Client: A glutamate sits where this minibinder's tail meets its target, a gamma-glutamylcyclotransferase family protein from the PVC group.

Target: MTQRLFVYGTLKRGLSRHAALAGQRFLGPGRTQPHYRLYVVADFPGLVRVADGAGRSIRGEVWEVSEACLRRLDEIEGVADALFYRAPVELTPPFDDRPVLAYLYAAPVRRLREFPGDEWPYRSSHPAD

Starting binder: MSEFLEYALEHMSFREFLRLARRVLRRLADSDEDELSDEDEEELERLREQFRRYGEEEGFFFQ

Computed backbone of the complex, before any changes:
């Protein structure tokens, strides 16, 4: 059994934790609907869902991953202690036809800085596609 | 940063650290202050530094 996972931070290709996706299948670049914000937690970001009209479209990658991979990722994302939680994420086409999961940040964001770009770690927003 | 926080960080497990981090983040978020005091800013930076160390030394990186 496999699931689709949207990754937007250090799990992306070329970034520090990408090895955790070894053996999994890259499906393509993806973007969230404009219902999210990206915060700087430490040397990694956290994605949160916000009220309609208050959010942005965040770029990342969509992967097909095994249940075993998801269990390993739950550990490194601190799911047991509610630092992150895994939940459906709303993406734009072509990844809007099936459920896609993401790790969403579960701790307060008030004292964190919002990441200024739409794709970690690049601080400038990309032009509209 | 108090000496107690430095000592605790040196001697706690990853799960204990996550519990501490969530308590600190909630406390700072619930404060009525518009801006954090210098002491609170230092505490937040110590948490970030410890997150970085867990990533580098133990392989825990957060999304």
């Amino acid at each position: 059994m496999t699931q689709r996972l949207f990754v937007y931070g250090t799990l992306k290709r070329g970034l520090s934790r990408h090895a955790a996706l070894a053996g999994q299948r890259f499906l393509g670049p993806g973007r969230t609907q404009p219902h999210y914000r990206l915060y700087v937690v430490a040397d990694f970001p956290g994605l949160v869902r916000v009220a309609d009209g208050a959010g942005r479209s965040i770029r990342g990658e969509v992967w097909e991953v095994s249940e075993a991979c998801l269990r390993r990722l739950d550990e490194i994302e601190g799911v047991a202690d509610a630092l992150f939680y895994r939940a459906p994420v709303e993406l734009t086409p072509p990844f809007d036809d099936r459920p896609v999961l993401a790790y969403l940040y579960a701790a307060p964001v008030r004292r964190l800085r919002e990441f200024p770009g739409d794709e970690w770690p690049y601080r400038s927003s990309h032009p509209a596609d | 940063m108090s000496e107690f926080l430095e000592y605790a960080l040196e001697h706690m497990s990853f799960r204990e650290f996550l519990r501490l981090a969530r308590r600190v983040l909630r406390r700072l978020a619930d404060s009525d202050e518009d801006e954090l005091s210098d002491e609170d800013e230092e505490e937040l930076e110590r948490l970030r530094e410890q997150f970085r160390r867990y990533g580098e030394e133990e392989g825990f990186f957060f999304q």

Consultant: That is target Glu77. Every structure and outcome here is computed, not measured. In each contact, the binder residue comes first and its target partners follow.

Client: Leu18 rests against Asp81, and Gln63 nestles among Tyr8, Glu77 and Phe84. Is the p.Leu18Thr, p.Gln63Asn candidate worse at binding than the start?

Consultant: Yes, it is predicted to be far worse, with no reliable placement. Shortening either side chain could cost packing.

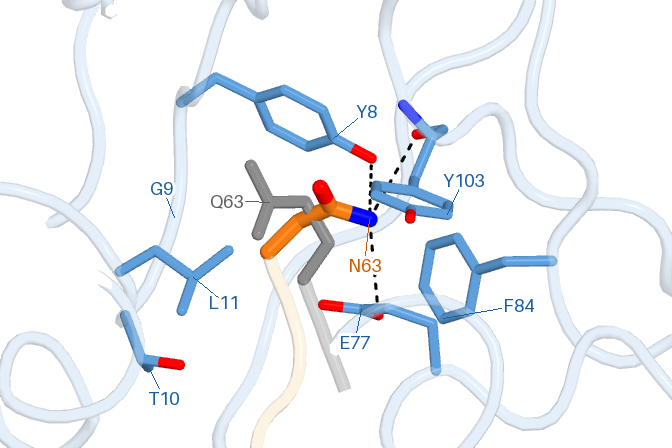
Binder p.Gln63Asn, old side chain gray and new orange, with target residues including Tyr8 and Glu77 in blue. Throughout, dashed lines are the polar contacts of just the one model drawn; the text follows the consensus of the predictions, so the two can differ.

Client: Arg22 and Arg48 hydrogen-bond to the backbones of Ala82 and Val41, respectively. Will p.Arg22Ser with p.Arg48Val engage the target more strongly?

Consultant: No, far less strongly in the prediction, and the docking is uncertain. The short replacements probably cannot reach those backbones.

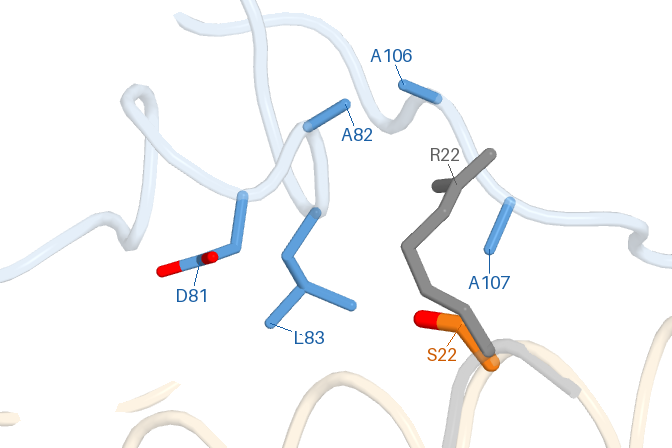
Binder p.Arg22Ser on the earlier pose, near target Asp81 and Ala82.

Client: Phe14 grazes Glu75, and Phe61 leans on Arg17. What happens to affinity with p.Phe14Val and p.Phe61Trp?

Consultant: Predicted affinity falls sharply. Without a trustworthy arrangement, contacts cannot explain why.

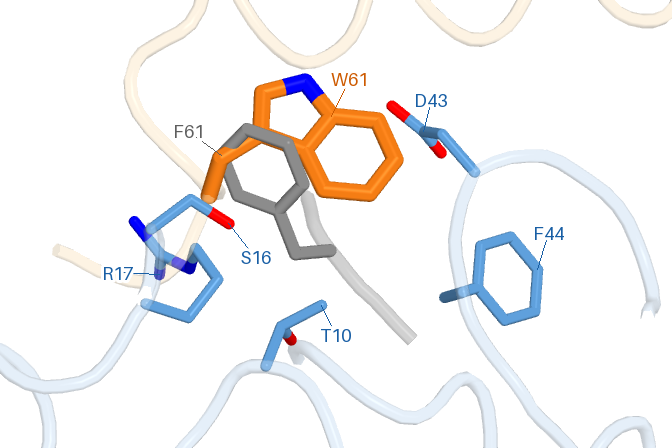
Binder p.Phe61Trp on the earlier pose, near target Arg17 and Phe44.

Client: Leu18 meets Asp81, while Ser31's backbone bonds to Arg110 and Arg111. Do p.Leu18Trp and p.Ser31Trp improve complementarity?

Consultant: No, modelled binding worsens greatly, leaving no clear fit. Either tryptophan may be too bulky.

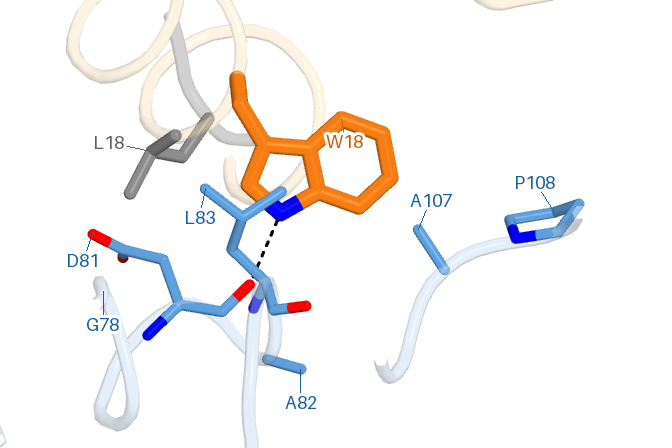
Binder p.Leu18Trp near target Asp81 and Leu83.

Client: Leu25 brushes Tyr105 and Pro108; Leu28's backbone bonds to Arg111. How do p.Leu25Met and p.Leu28Lys change binding?

Consultant: They severely erode predicted binding, and the complex is unresolved. Replacing these leucines might disturb their helix's packing.

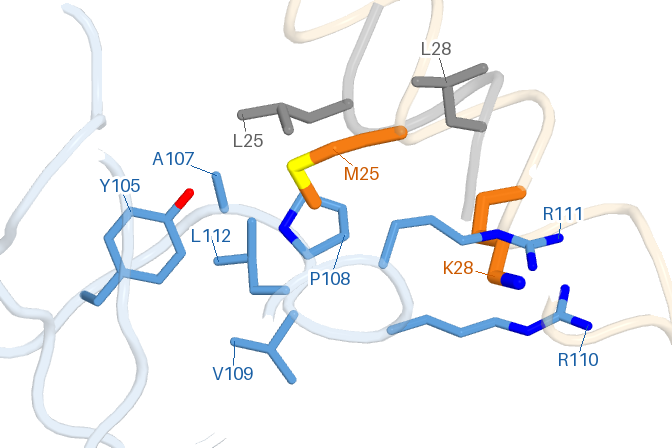
Binder p.Leu25Met and p.Leu28Lys on the earlier pose, near target Pro108 and Arg111.

Client: Is the p.Asp30Asn, p.Arg48Lys, p.Phe51His, p.Phe60Met candidate worse? Arg48 bonds to Val41, and Phe51 covers Ala42, Phe44 and Leu83. Asp30 skims Arg110, as Phe60 does Ile76.

Consultant: Yes, computed binding is much worse, with no dependable pose. Polar histidine may suit that greasy patch poorly, though its effect isn't isolated.

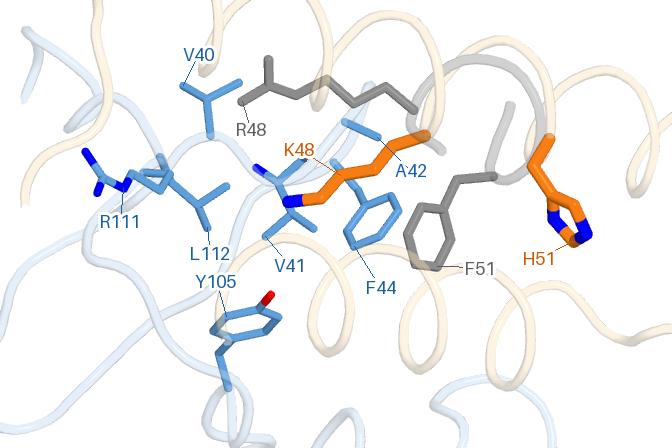
Binder p.Phe51His and p.Arg48Lys on the earlier pose, near target Val41 and Phe44.

Client: Ala29 touches Pro108 and bonds through its backbone to Arg110; Gln63's backbone bonds to Glu77. Will p.Ala29Gln with p.Gln63Asn strengthen engagement?

Consultant: No, it is expected to be far weaker, with doubtful placement. Glutamine might crowd target Pro108, but either substitution could be responsible.

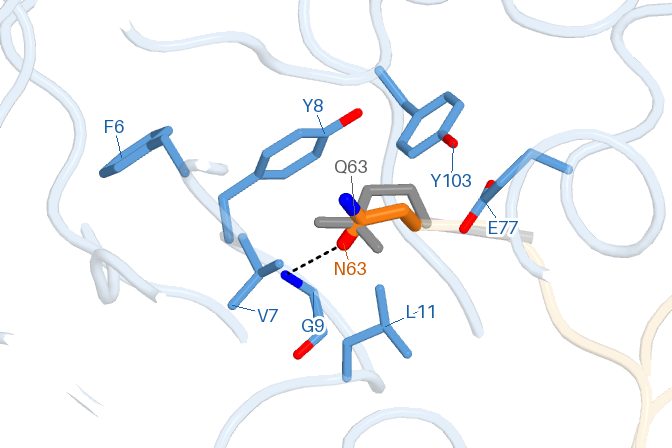
Binder p.Gln63Asn near target Tyr8, Glu77 and Tyr103.

Client: Arg22 bonds to Ala82, and Leu25 lightly contacts Pro108. What do p.Arg22Val and p.Leu25Lys do to affinity?

Consultant: Modelled affinity drops steeply, and no convincing complex emerges. A lost hydrogen bond or a charge beside nonpolar residues could explain it.

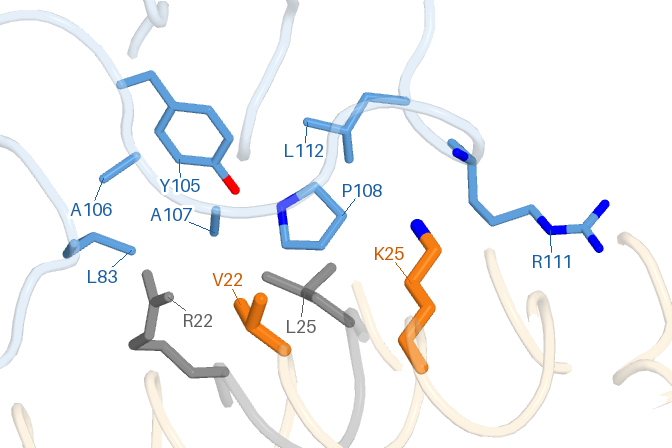
Binder p.Arg22Val and p.Leu25Lys on the earlier pose, near target Tyr105 and Pro108.

Client: Do p.Leu25Arg, p.Leu28Ile, p.Gly59Asp and p.Phe61Gln improve the fit? Leu25 grazes Pro108, Leu28 bonds to Arg111, and Gly59 and Phe61 both meet Arg17.

Consultant: No, predicted binding is much poorer, with no settled position. Trading hydrophobic side chains for polar ones may contribute.

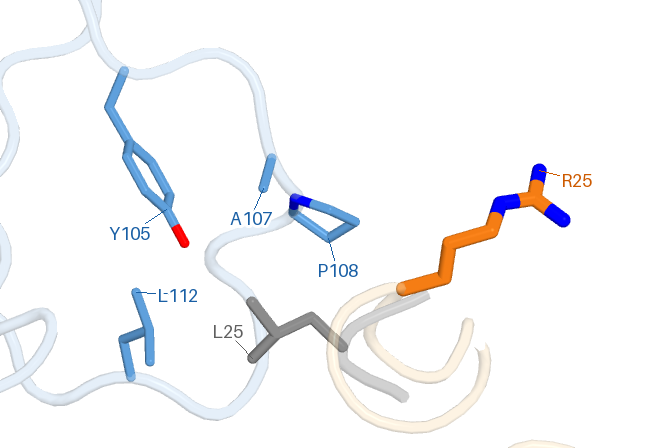
Binder p.Leu25Arg on the earlier pose, near target Tyr105 and Leu112.

Client: Glu56 has no steady partner, while Phe62 lies against Phe44, Ile76, Glu77, Leu83 and Phe84. How do p.Glu56Arg and p.Phe62Ala change binding?

Consultant: They boost predicted binding, and this candidate replaces the start as the incumbent. Ala62 touches Leu11, Arg17 and Ile76, its backbone bonding to Glu77, while Arg56 only brushes Arg17. Elsewhere, Phe60's backbone bonds to Arg17, Leu18 reaches Gly78, and Phe51 reaches Val41. Removing the ring may let the tail reseat, though the charge reversal could also matter.

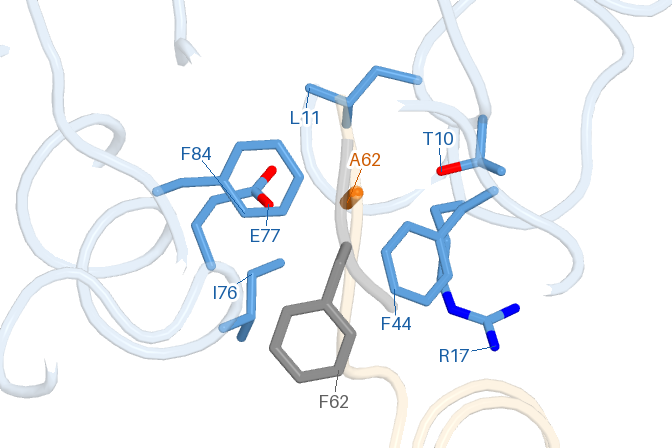
Binder p.Phe62Ala near target Leu11, Arg17 and Glu77.

Client: Is the p.Leu28Ile, p.Ala29Ile, p.Arg48Pro, p.Gln63Ser candidate worse than that incumbent? Leu28 bonds to Arg111, Ala29 to Arg110, Arg48 to Val41, and Gln63 now to Tyr8, Gly9 and Glu77.

Consultant: Yes, far worse by prediction, without a credible pose. Proline inside a helix is one plausible cause.

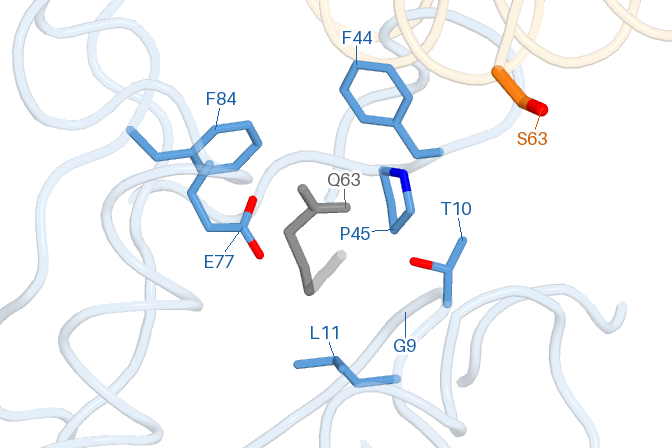
Binder p.Gln63Ser on the earlier pose, near target Gly9 and Glu77.

Client: Will p.Ala29Glu, p.Glu33Tyr, p.Leu36Trp and p.Gly59Asp tighten engagement? The first three positions contact the target's Pro108 to Arg111 stretch; Gly59 now skims Arg17 and Ile76.

Consultant: No, modelled engagement is far weaker. The binder sits differently: Glu29, Tyr33 and Trp36 lack steady partners, and Asp59 just grazes Arg111. That suggests the hold on this target loop matters.

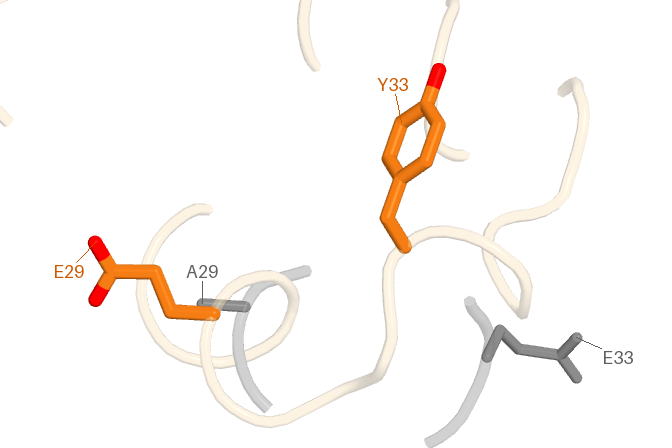
Binder p.Ala29Glu and p.Glu33Tyr, with the old binder laid onto the new pose and no target residue close enough to draw.

Client: What happens to affinity with p.Asp32Pro, p.Glu43Leu, p.Gly55His and p.Gln63Asn? Asp32 brushes Arg110, Glu43 has no steady partner, Gly55's backbone bonds to Arg17, and Gln63 bonds to Tyr8, Gly9 and Glu77.

Consultant: Predicted affinity rises, and all four join the incumbent. His55 keeps the Arg17 bond and adds packing against Thr10, Asp43 and Phe44. Asn63 keeps its backbone bonds, trading a side-chain bond to Glu77 for one to Pro45's backbone. Pro32 still brushes Arg110, and Leu43 remains unengaged.

Elsewhere, Asp34 gains a salt bridge to Arg110, Arg56 bonds to Arg17, and Phe61 reaches Phe84. Arg48 loses its Val41 bond, Phe60 its Arg17 bond, and Phe51 its Ala42 contact. Histidine may fill space that glycine leaves empty, but no substitution earns sole credit. Asn63 also appears in two losing candidates, so its context probably matters.

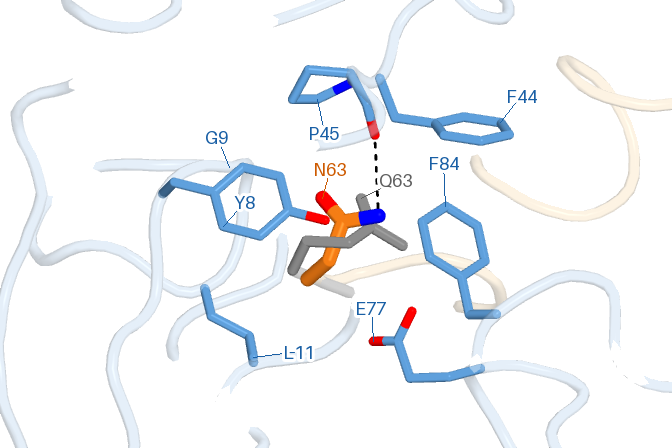
Binder p.Gln63Asn near target Tyr8, Gly9 and Pro45.

Client: Arg22 now bonds to Asp81's backbone and touches Ala82; Arg48 rests on Ala42. Do p.Arg22Lys and p.Arg48Phe improve complementarity?

Consultant: No, computed binding worsens. Lys22 keeps both contacts and adds Leu83, while Phe48 meets Leu112 instead. Leaving target Ala42 may be the cost, but the contacts don't settle it.

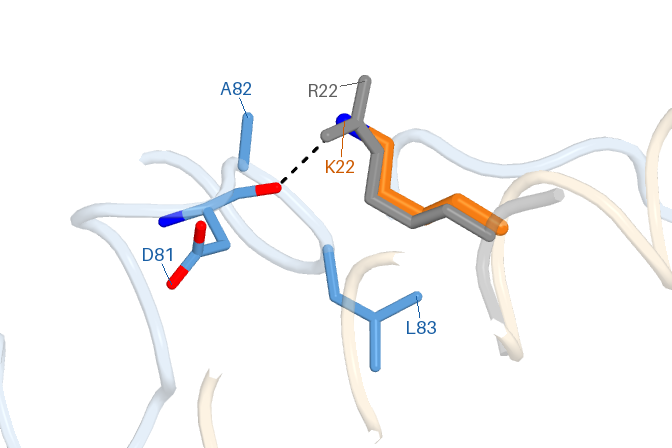
Binder p.Arg22Lys near target Asp81, Ala82 and Leu83.

Client: How do p.Asp34Tyr, p.His55Glu, p.Phe61Met and p.Asn63Tyr affect binding? Asp34 pairs with Arg110, His55 meets Asp43, Phe61 covers Phe44, Leu83 and Phe84, and Asn63 bonds to Tyr8 and Gly9.

Consultant: They heavily erode expected binding, leaving the placement unclear. Losing the salt bridge, putting glutamate beside target Asp43, or crowding the tail could each hurt.

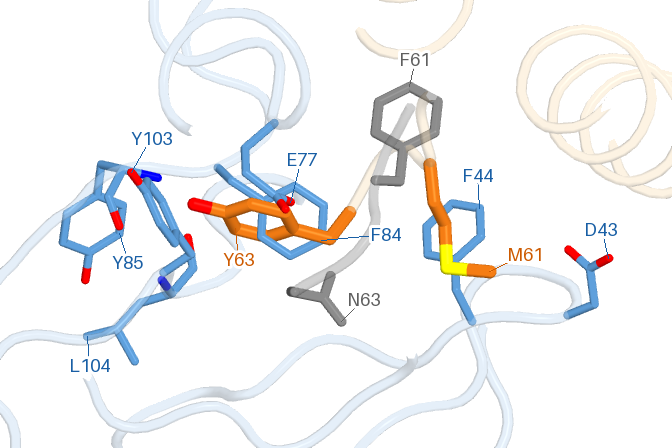
Binder p.Asn63Tyr and p.Phe61Met on the earlier pose, near target Phe44 and Phe84.

Client: Leu28's backbone bonds to Arg111, and Phe61 occupies that hydrophobic patch. Is the p.Leu28Tyr, p.Phe61Arg candidate worse?

Consultant: Yes, predicted binding is far worse, with no reliable docking. Charged arginine probably suits the patch poorly, although tyrosine may contribute.

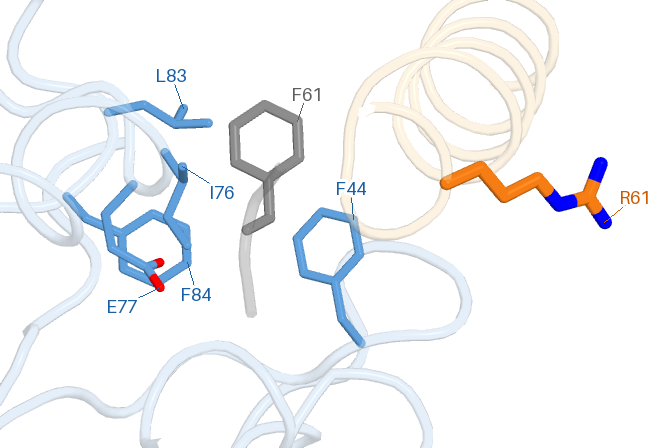
Binder p.Phe61Arg on the earlier pose, near target Phe44, Leu83 and Phe84.

Client: Which design is best overall?

Consultant: The incumbent carrying p.Asp32Pro, p.Glu43Leu, p.Gly55His, p.Glu56Arg, p.Phe62Ala and p.Gln63Asn. It is predicted to bind far better than the start, with a confidently modelled interface.

Its sequence: MSEFLEYALEHMSFREFLRLARRVLRRLADSPEDELSDEDEELLERLREQFRRYHREEGFFAN

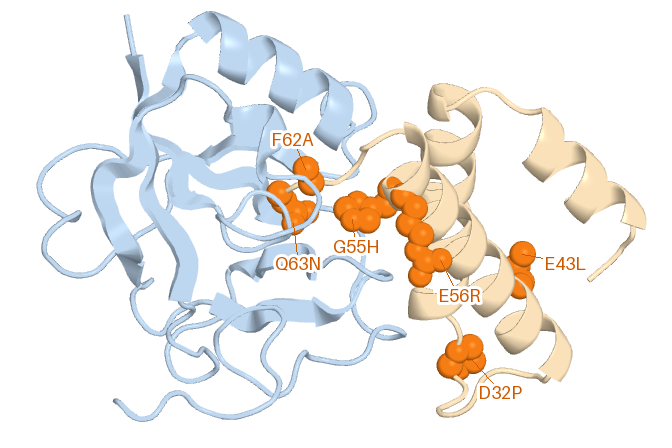
The final complex, target pale blue and binder pale orange, with side chains changed from the start as orange spheres.

Client: What does this target want from a binder?

Consultant: The predictions favor a compact tail end, with Ala62 and Asn63 bonding through their backbones to the target's Tyr8 to Leu11 loop and Glu77. They favor aromatic Phe51 and Phe61 against Phe44 and Leu83, and His55 against Thr10, Asp43 and Phe44.

Around that core, binder Arg15, Arg19 and Arg22 engage Asp81, with Leu18 packed alongside. The binder's backbone at positions 28, 29, 31 and 33, together with acidic Asp34, holds Arg110 and Arg111.

The predictions disfavor candidates with short side chains at binder position 22, polar ones at 51 or 61, or added bulk facing the target's arginine loop. Every candidate combines substitutions, so these single-position preferences remain inferences.